Mutating an antibody Fv against a Stenotrophomonas transcriptional regulator

The target is a transcriptional regulator from Stenotrophomonas, or possibly one domain of it. Its site is mostly helical, with a few loop residues, and mixes nonpolar, polar and charged side chains.

Target sequence: MPSQLAQPSTRQRFGNRLQVARKAMGLTQQQLGTRIGLEIDVAATRINRYERGVHDPDSETAQRLAKELGLPLAYLYSDNDILAEAILTFAKLPLESQEEALSLLKSLVNRQPGDKSPE

Starting Fv: VH: EVQLVESGGGLVQPGGSLRLSCAASGFSSDFSQSHWVRQAPGKGLEWVAYIAFFSGSSSYADSVKGRFTISADTSKNTAYLQMNSLRAEDTAVYYCARNIGKEDDDDDGTSTNYLEYWGQGTLVTVSS VL: DIQMTQSPSSLSASVGDRVTITCRASQSILSYLAWYQQKPGKAPKLLIYSASSLQSGVPSRFSGSRSGTDFTLTISSLQPEDFATYYCQQNWGKQRTFGQGTKVEIK

Folding the sequences together gives this model.
């Protein structure tokens, strides 16, 4: 639900999530940039531009960022915060728990409006 | 305030296993890393592992890789170190330590990876 | 991995002396280095972060500096409570390696 102010763009949302994850890892922009293969003298500037929403990383760079931060790529691109949190939480689960969680979600999607109760 | 309490140390035979716990209070779990640092009797500090609570991402020293597993339970603000295939050289005091990530800081030239908070340590002895 | 070579391994000094401890990194780590103090039977305590930034509550007689891959911890006027072992630690890499330590003994 948008506020009376403009919602962040796709670039801004990606950048905000990148920054939160980087800070949670205790990394500077320089450290993150060099770990994904950027040269030391441009690393901080390039990461800063991604975080501020000035530029999009290409898909290969976005993949390297996600891998370095230990995150699903989909987390960084999620359009809303509830979905982003669901993606991150789901990715932390072992396979059996992921299957159980997915089954539960499917049952919620299949629930009909009205007075029917699940069995 | 901020407290870190280790537990789980003890005497174990070579080849055995132990699980250490580090319970924390006064931290924001979303923006912290938990580290284990050990010190053999009469020796210096050796970094062992860390885990980032936000992502579950971890890293290990070469000396323990494949034998030790670090994990976290964010609901309990607790980190664990599972130590398998223990050797005499793993005998040490094991400290847990935390850094605190800063959410509102624009200083991109300064690392927040320093270990500001330390527990009291727990002794692990590996001998016959 | 990044090796930290710390020297000297030990030293003896008198109260009031200027004490200097060095660490050398095996590769560039920029200013991503911390200094810790450890007293016998106690956990380490952070003194200096980012090579030269003084941690809150640490006396101003402690200072840190960097020249390339060489890092220096200086105690400008040694006090009796400064008897301890000092460690550097690099924060640049994924592994957070410590130096071997320097034991400072008061004469």
């Amino acid at each position: 639900m948008p506020s009376q102010l403009a919602q962040p763009s796709t670039r801004q949302r990606f950048g905000n999530r990148l920054q939160v994850a980087r800070k949670a890892m205790g990394l500077t922009q320089q450290q993150l940039g060099t770990r994904i293969g950027l040269e030391i003298d441009v690393a901080a500037t390039r990461i800063n531009r991604y975080e501020r929403g000035v530029h999009d990383p290409d898909s290969e760079t976005a993949q390297r960022l996600a891998k370095e931060l230990g995150l699903p790529l989909a987390y960084l691109y999620s359009d809303n915060d509830i979905l982003a949190e669901a993606i991150l939480t789901f990715a932390k689960l072992p396979l059996e728990s992921q299957e159980e969680a997915l089954s539960l979600l499917k049952s919620l999607v299949n629930r009909q409006p009205g007075d029917k109760s699940p069995e | 305030e901020v407290q870190l309490v280790e537990s789980g140390g003890g005497l174990v035979q070579p080849g055995g296993s132990l699980r250490l716990s580090c319970a924390a209070s006064g931290f924001s779990s979303d923006f912290s890393q938990s580290h284990w640092v050990r010190q053999a009797p009469g020796k210096g500090l050796e970094w062992v592992a860390y885990i980032a609570f936000f992502s579950g991402s971890s890293s290990y020293a070469d000396s323990v890789k494949g034998r030790f597993t670090i994990s976290a339970d964010t609901s309990k603000n607790t980190a664990y170190l599972q130590m398998n295939s223990l050797r005499a050289e793993d005998t040490a005091v094991y400290y847990c330590a935390r850094n605190i990530g800063k959410e509102d800081d624009d200083d991109d030239g300064t690392s927040t990876n320093y270990l500001e908070y330390w527990g009291q340590g727990t002794l692990v002895t590996v001998s016959s | 991995d990044i090796q930290m070579t710390q020297s000297p391994s030990s030293l003896s000094a008198s109260v009031g002396d200027r004490v200097t401890i060095t660490c050398r990194a095996s590769q560039s780590i920029l200013s991503y280095l911390a200094w810790y103090q450890q007293k016998p039977g106690k956990a380490p305590k952070l003194l200096i972060y980012s090579a030269s930034s003084l941690q809150s509550g640490v006396p101003s007689r402690f200072s840190g500096s960097r020249s390339g891959t060489d890092f220096t911890l200086t105690i400008s006027s040694l006090q009796p409570e400064d008897f301890a072992t000092y460690y550097c630690q690099q924060n640049w890499g994924k592994q957070r390696t410590f130096g071997q330590g320097t034991k400072v003994e008061i004469k």

Every structure and binding effect here is computed, not measured. Binder residues carry the label VH or VL, and all others belong to the target. Numbering is sequential along each chain and follows no antibody scheme. Each variant is built on, and compared with, the reference: the best design so far.

We begin with VL Y32H and VL N91Q together. VL Y32, in CDR-L1, hydrogen-bonds to T28 and Q30 and lies against T28 and Q31, while the backbone of VL N91, in CDR-L3, bonds to Q31. The predicted consequence is weakened binding, so the reference stays. The backbone bond and packing survive, but histidine makes neither of tyrosine's hydrogen bonds. Its shorter reach is a plausible cause, though the mutations are not tested separately.

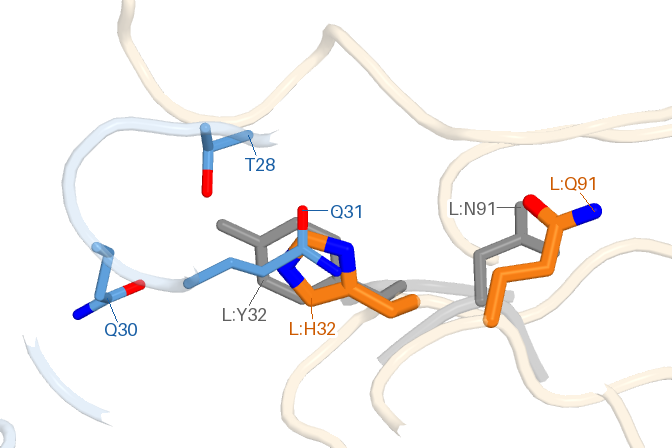
VL Y32H and VL N91Q near T28, Q30 and Q31, with old side chains gray, new ones orange and target residues blue. The close-ups each come from a single predicted structure, whose polar contacts are dashed; the text goes by what most predictions agree on, which may be fewer bonds.

Next is VH F54R, in CDR-H2. The phenylalanine sits among V20, A21, A24, L71, Y75 and L88, and its backbone bonds to K92. If this mutation goes ahead, the reference is expected to be by far the better binder, so it is dropped. The variant cannot be placed on the target with confidence. This hydrophobic pocket probably offers little to offset burying a charge.

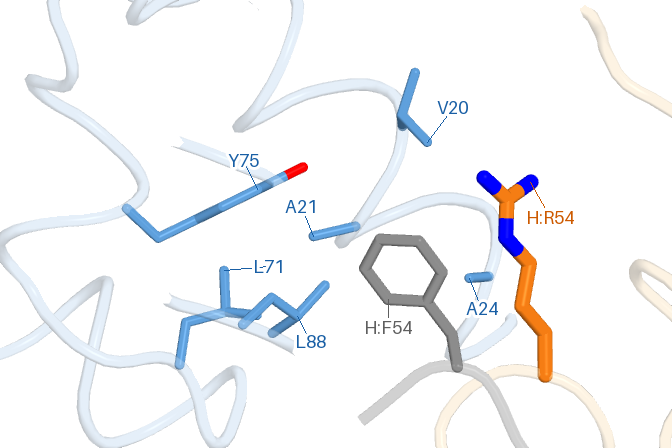
VH F54R with V20, A21, A24, L71, Y75 and L88.

VH A52Y in CDR-H2 comes paired with VH N99H in CDR-H3. The alanine grazes A24 and M25, and the asparagine grazes G26. Next to the reference, this variant is predicted to bind far worse and is discarded. The tyrosine rests on M25 and bonds to its backbone, while the histidine has no lasting contact. VH D107 gains a salt bridge with R22 but also approaches the like-charged E51. That repulsion, or crowding by the larger rings, may outweigh the gains.

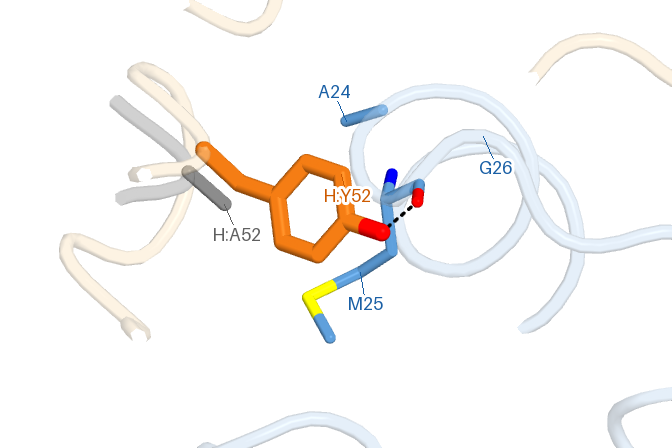
VH A52Y with A24, M25 and G26.

VH D30R reverses the charge of a CDR-H1 residue that only brushes A24. Benchmarked against the reference, it ranks higher for predicted binding and takes its place. The arginine lies against V20, VH Q33 gains packing and a bond to the backbone of A24, and VH Y50 bonds to the backbone of M25. Arginine's long hydrocarbon stem probably suits this nonpolar surface better than a short carboxylate.

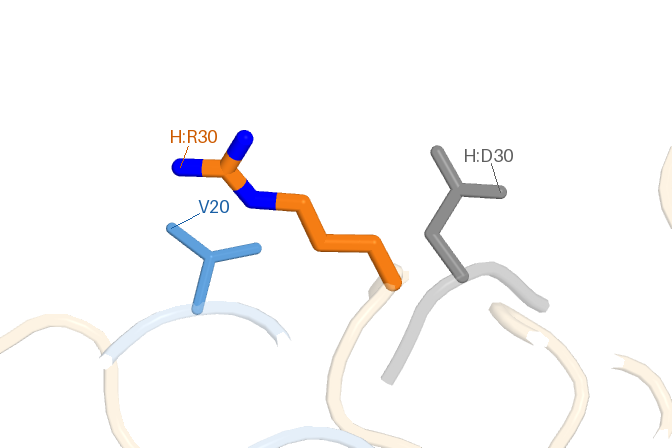
VH D30R beside V20.

VH S55N alters a CDR-H2 serine in faint contact with M25, L69, G70, L71, L88 and K92. The modelled binder ends up binding about as well as before, and serine stays. Asparagine bonds to the backbone of L69, but the bond from VH Y50 to M25 disappears, so gain and loss may cancel.

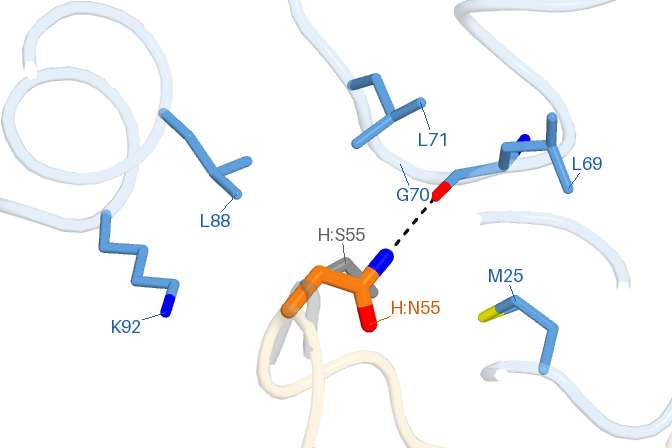
VH S55N with M25, L69, G70, L71, L88 and K92.

VH G101A adds a methyl group at a CDR-H3 position with no stable target contact. The computed consequence is strengthened binding, and this becomes the reference. Alanine makes no lasting contact either, yet VH R30 now forms a salt bridge with E85, and the backbone of VH F53 bonds to K92. The effect looks indirect: alanine is less flexible than glycine and may steady the loop.

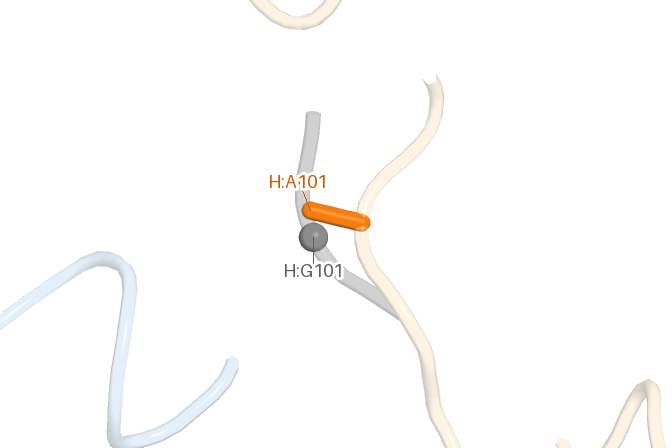
VH G101A, with no target residue near enough to draw.

VH F31L replaces a CDR-H1 ring that rests on V20. With this mutation, the reference is expected to be matched as a binder, and it stays. Leucine rests on A24 instead, apparently trading one nonpolar contact for another.

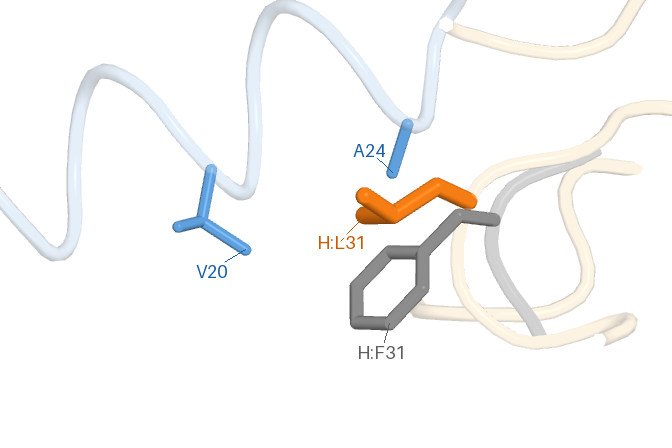
VH F31L with V20 and A24.

Now take VH S32Y with VH F54Y. The CDR-H1 serine just reaches A24, and the phenylalanine fills the hydrophobic pocket. Next to the reference, the variant binds far worse in the prediction and is set aside. VH Y32 finds no stable contact, and VH Y54 keeps only A24. The salt bridge to E85 and both backbone bonds to K92 vanish, while VH Q33 shifts its bond from A24 to M25. The pocket may exclude a polar hydroxyl, although the added bulk at VH 32 could also be responsible.

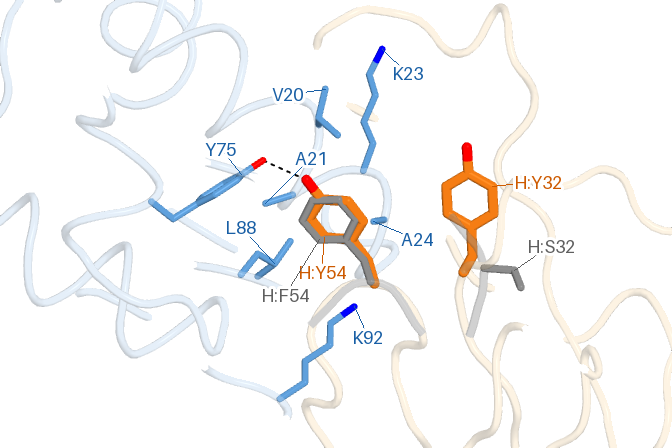
VH F54Y and VH S32Y with V20, A21, K23, A24, Y75, L88 and K92.

VH S55D is combined with VH D108E. In the present reference the serine lies against L71, and the CDR-H3 aspartate skims Q29. The variant ranks far lower for computed binding and is not kept. VH D55 only grazes its surroundings, VH E108 holds no contact, and the links from VH R30 to E85 and VH F53 to K92 are lost. Since asparagine is tolerated at VH 55, a negative charge beside the pocket is suspect, but the second mutation may contribute.

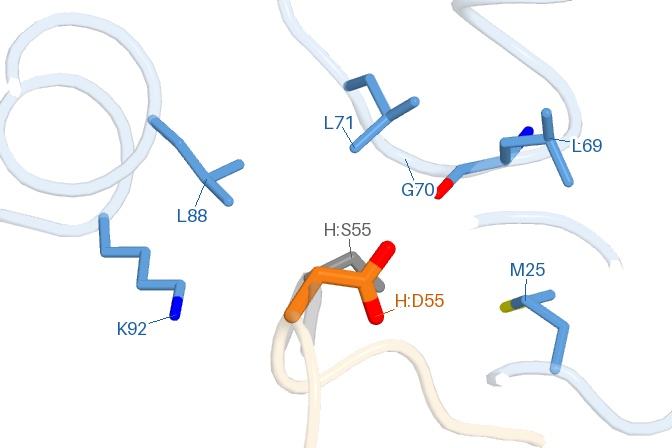
VH S55D with M25, L69, G70, L71, L88 and K92.

Consider VH D106F with VL Y32R. The CDR-H3 aspartate bonds to K23 through its backbone, and the tyrosine holds T28, Q30 and Q31. The binder is predicted to end up binding far worse, so neither mutation is retained. VH F106 loses the K23 contact. The arginine keeps the packing and bonds to Q31 and the backbone of G26, but not to T28 or Q30. Histidine also loses those bonds, suggesting that they matter, though neither replacement is tested alone.

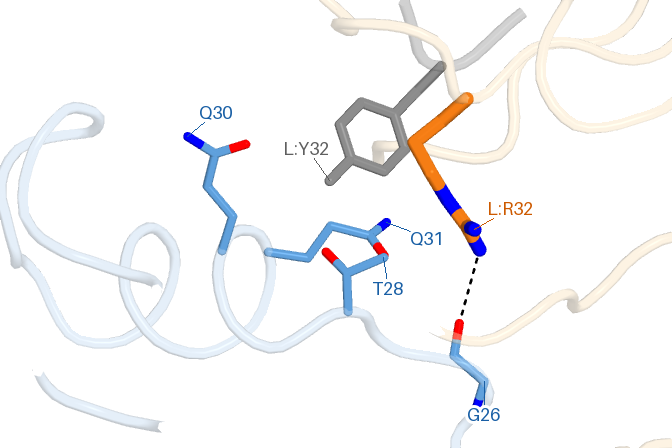
VL Y32R with G26, T28, Q30 and Q31.

VH Q33R arrives with VH E103L. The CDR-H1 glutamine bonds to the backbone of A24 and touches M25, while the CDR-H3 glutamate has no settled contact. The predicted consequence is strengthened binding, and both mutations enter the reference. Arginine bonds to the backbones of K23 and A24 and lies over M25 and G26. Leucine packs against K23 and bonds to it through its own backbone. VH D108 gains a salt bridge with R22, contact with T28 and a bond to the backbone of Q29. Arginine's several donors suit exposed carbonyls, and leucine suits lysine's hydrocarbon stem, so either mutation could supply the gain.

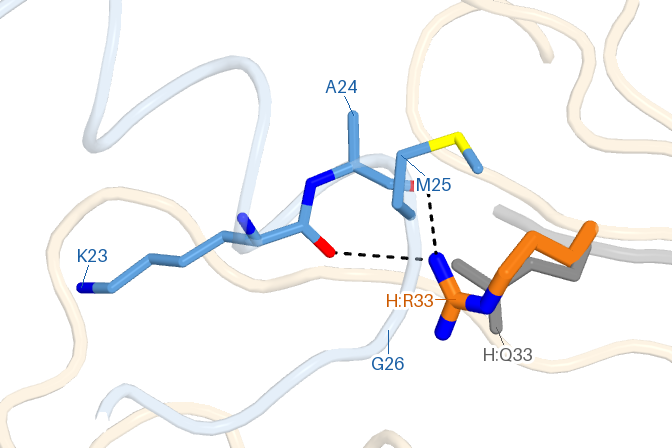
VH Q33R with K23, A24, M25 and G26.

VH S57R lengthens a CDR-H2 side chain that touches M25. If it goes ahead, the reference is expected to be matched, so serine remains. Arginine keeps M25, adds G70 and bonds to the backbone of K67. The cost of ordering a flexible side chain may offset these contacts.

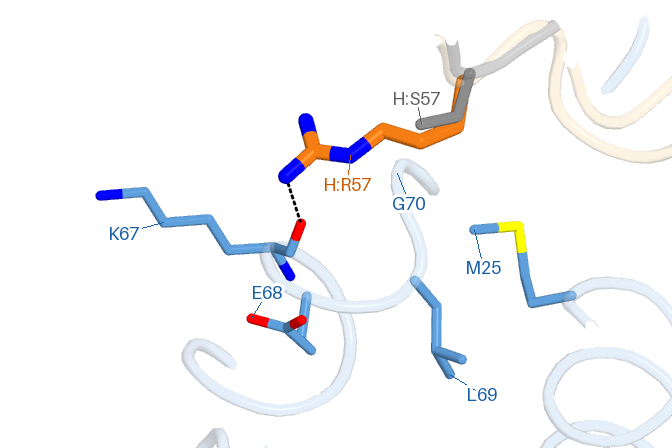
VH S57R with M25, K67, E68, L69 and G70.

VH S55T returns to the serine beside the pocket, which again makes only glancing contacts. Next to the reference, the modelled variant binds equally well and is not adopted. Threonine packs against M25 and L71, and VH N113 bonds to the backbone of G26, but VH F54 loses L71. Packing seems to be redistributed rather than improved.

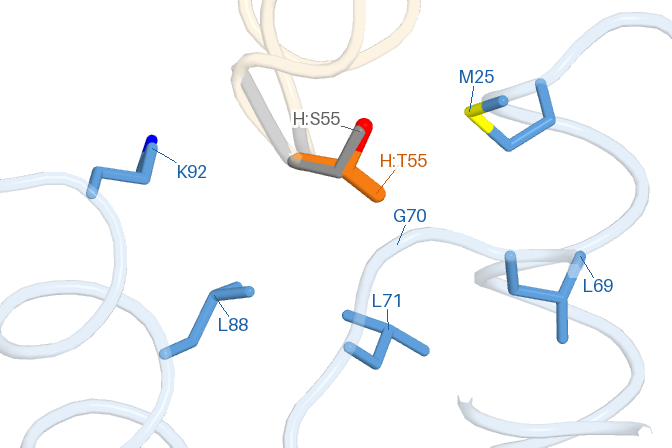
VH S55T with M25, L69, G70, L71, L88 and K92.

VL L30I moves the branch point of a CDR-L1 side chain resting on Q30 and I40. It ranks equally with the reference for predicted binding, and leucine stays. Isoleucine keeps only I40, suggesting that the Q30 contact contributes little.

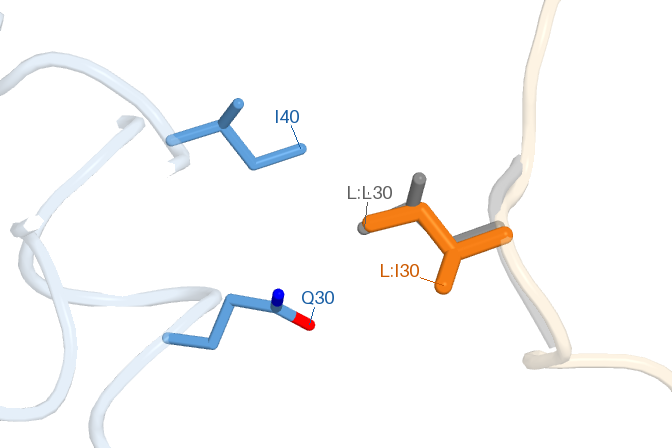
VL L30I with Q30 and I40.

VH D105E is paired with VL G93A. The CDR-H3 aspartate brushes K23, and the backbone of the CDR-L3 glycine bonds to R35. The binder is expected to end up binding about as well as before, leaving the reference unchanged. The glutamate's backbone bonds to K23, but alanine only grazes R35, VH D108 loses Q29 and VL L30 loses Q30. The contacts do not explain why these losses cost so little.

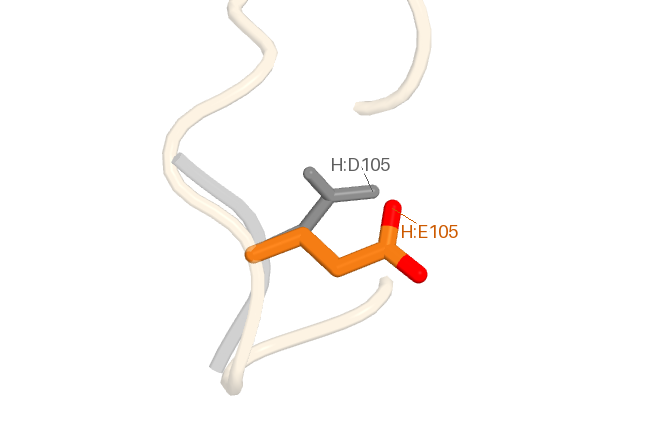
VH D105E, with no target residue close enough to show.

The best design carries VH D30R, VH Q33R, VH G101A and VH E103L. Its interface is modelled with confidence, and it is predicted to bind far better than the starting Fv.

Final Fv: VH: EVQLVESGGGLVQPGGSLRLSCAASGFSSRFSRSHWVRQAPGKGLEWVAYIAFFSGSSSYADSVKGRFTISADTSKNTAYLQMNSLRAEDTAVYYCARNIAKLDDDDDGTSTNYLEYWGQGTLVTVSS VL: DIQMTQSPSSLSASVGDRVTITCRASQSILSYLAWYQQKPGKAPKLLIYSASSLQSGVPSRFSGSRSGTDFTLTISSLQPEDFATYYCQQNWGKQRTFGQGTKVEIK

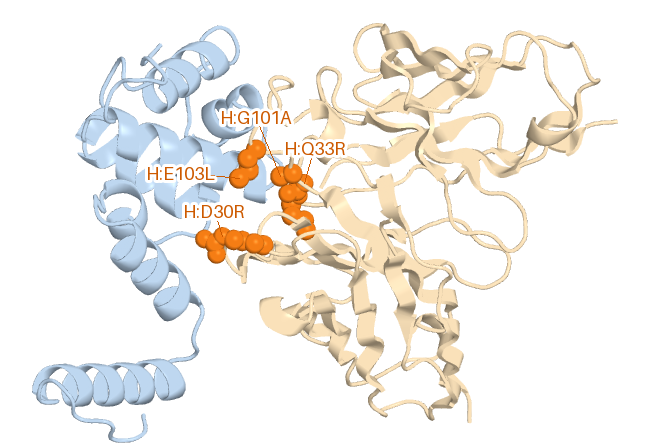
The final complex, with the target pale blue, the binder pale orange and mutated side chains as orange spheres.

What does this target want? The predictions favor phenylalanine at VH 54 in the hydrophobic pocket and tyrosine at VL 32 against T28, Q30 and Q31. They favor arginine at VH 30, reaching E85, and alanine over glycine at VH 101. They also favor VH R33 and VH L103 as a pair along K23 to G26, with VH D108 meeting R22. VL W92 against Q31, T34 and I40, and VL K94 opposite E68, complete the interface but are untested.

There is predicted latitude for nonpolar residues at VH 31 and VL 30, small neutral ones at VH 55, and serine or arginine at VH 57. The clearest thing to avoid is arginine in the pocket. Paired mutations also caution against tyrosine there, aspartate at VH 55, replacing VL Y32, and large rings at VH 32, VH 52, VH 99 or VH 106.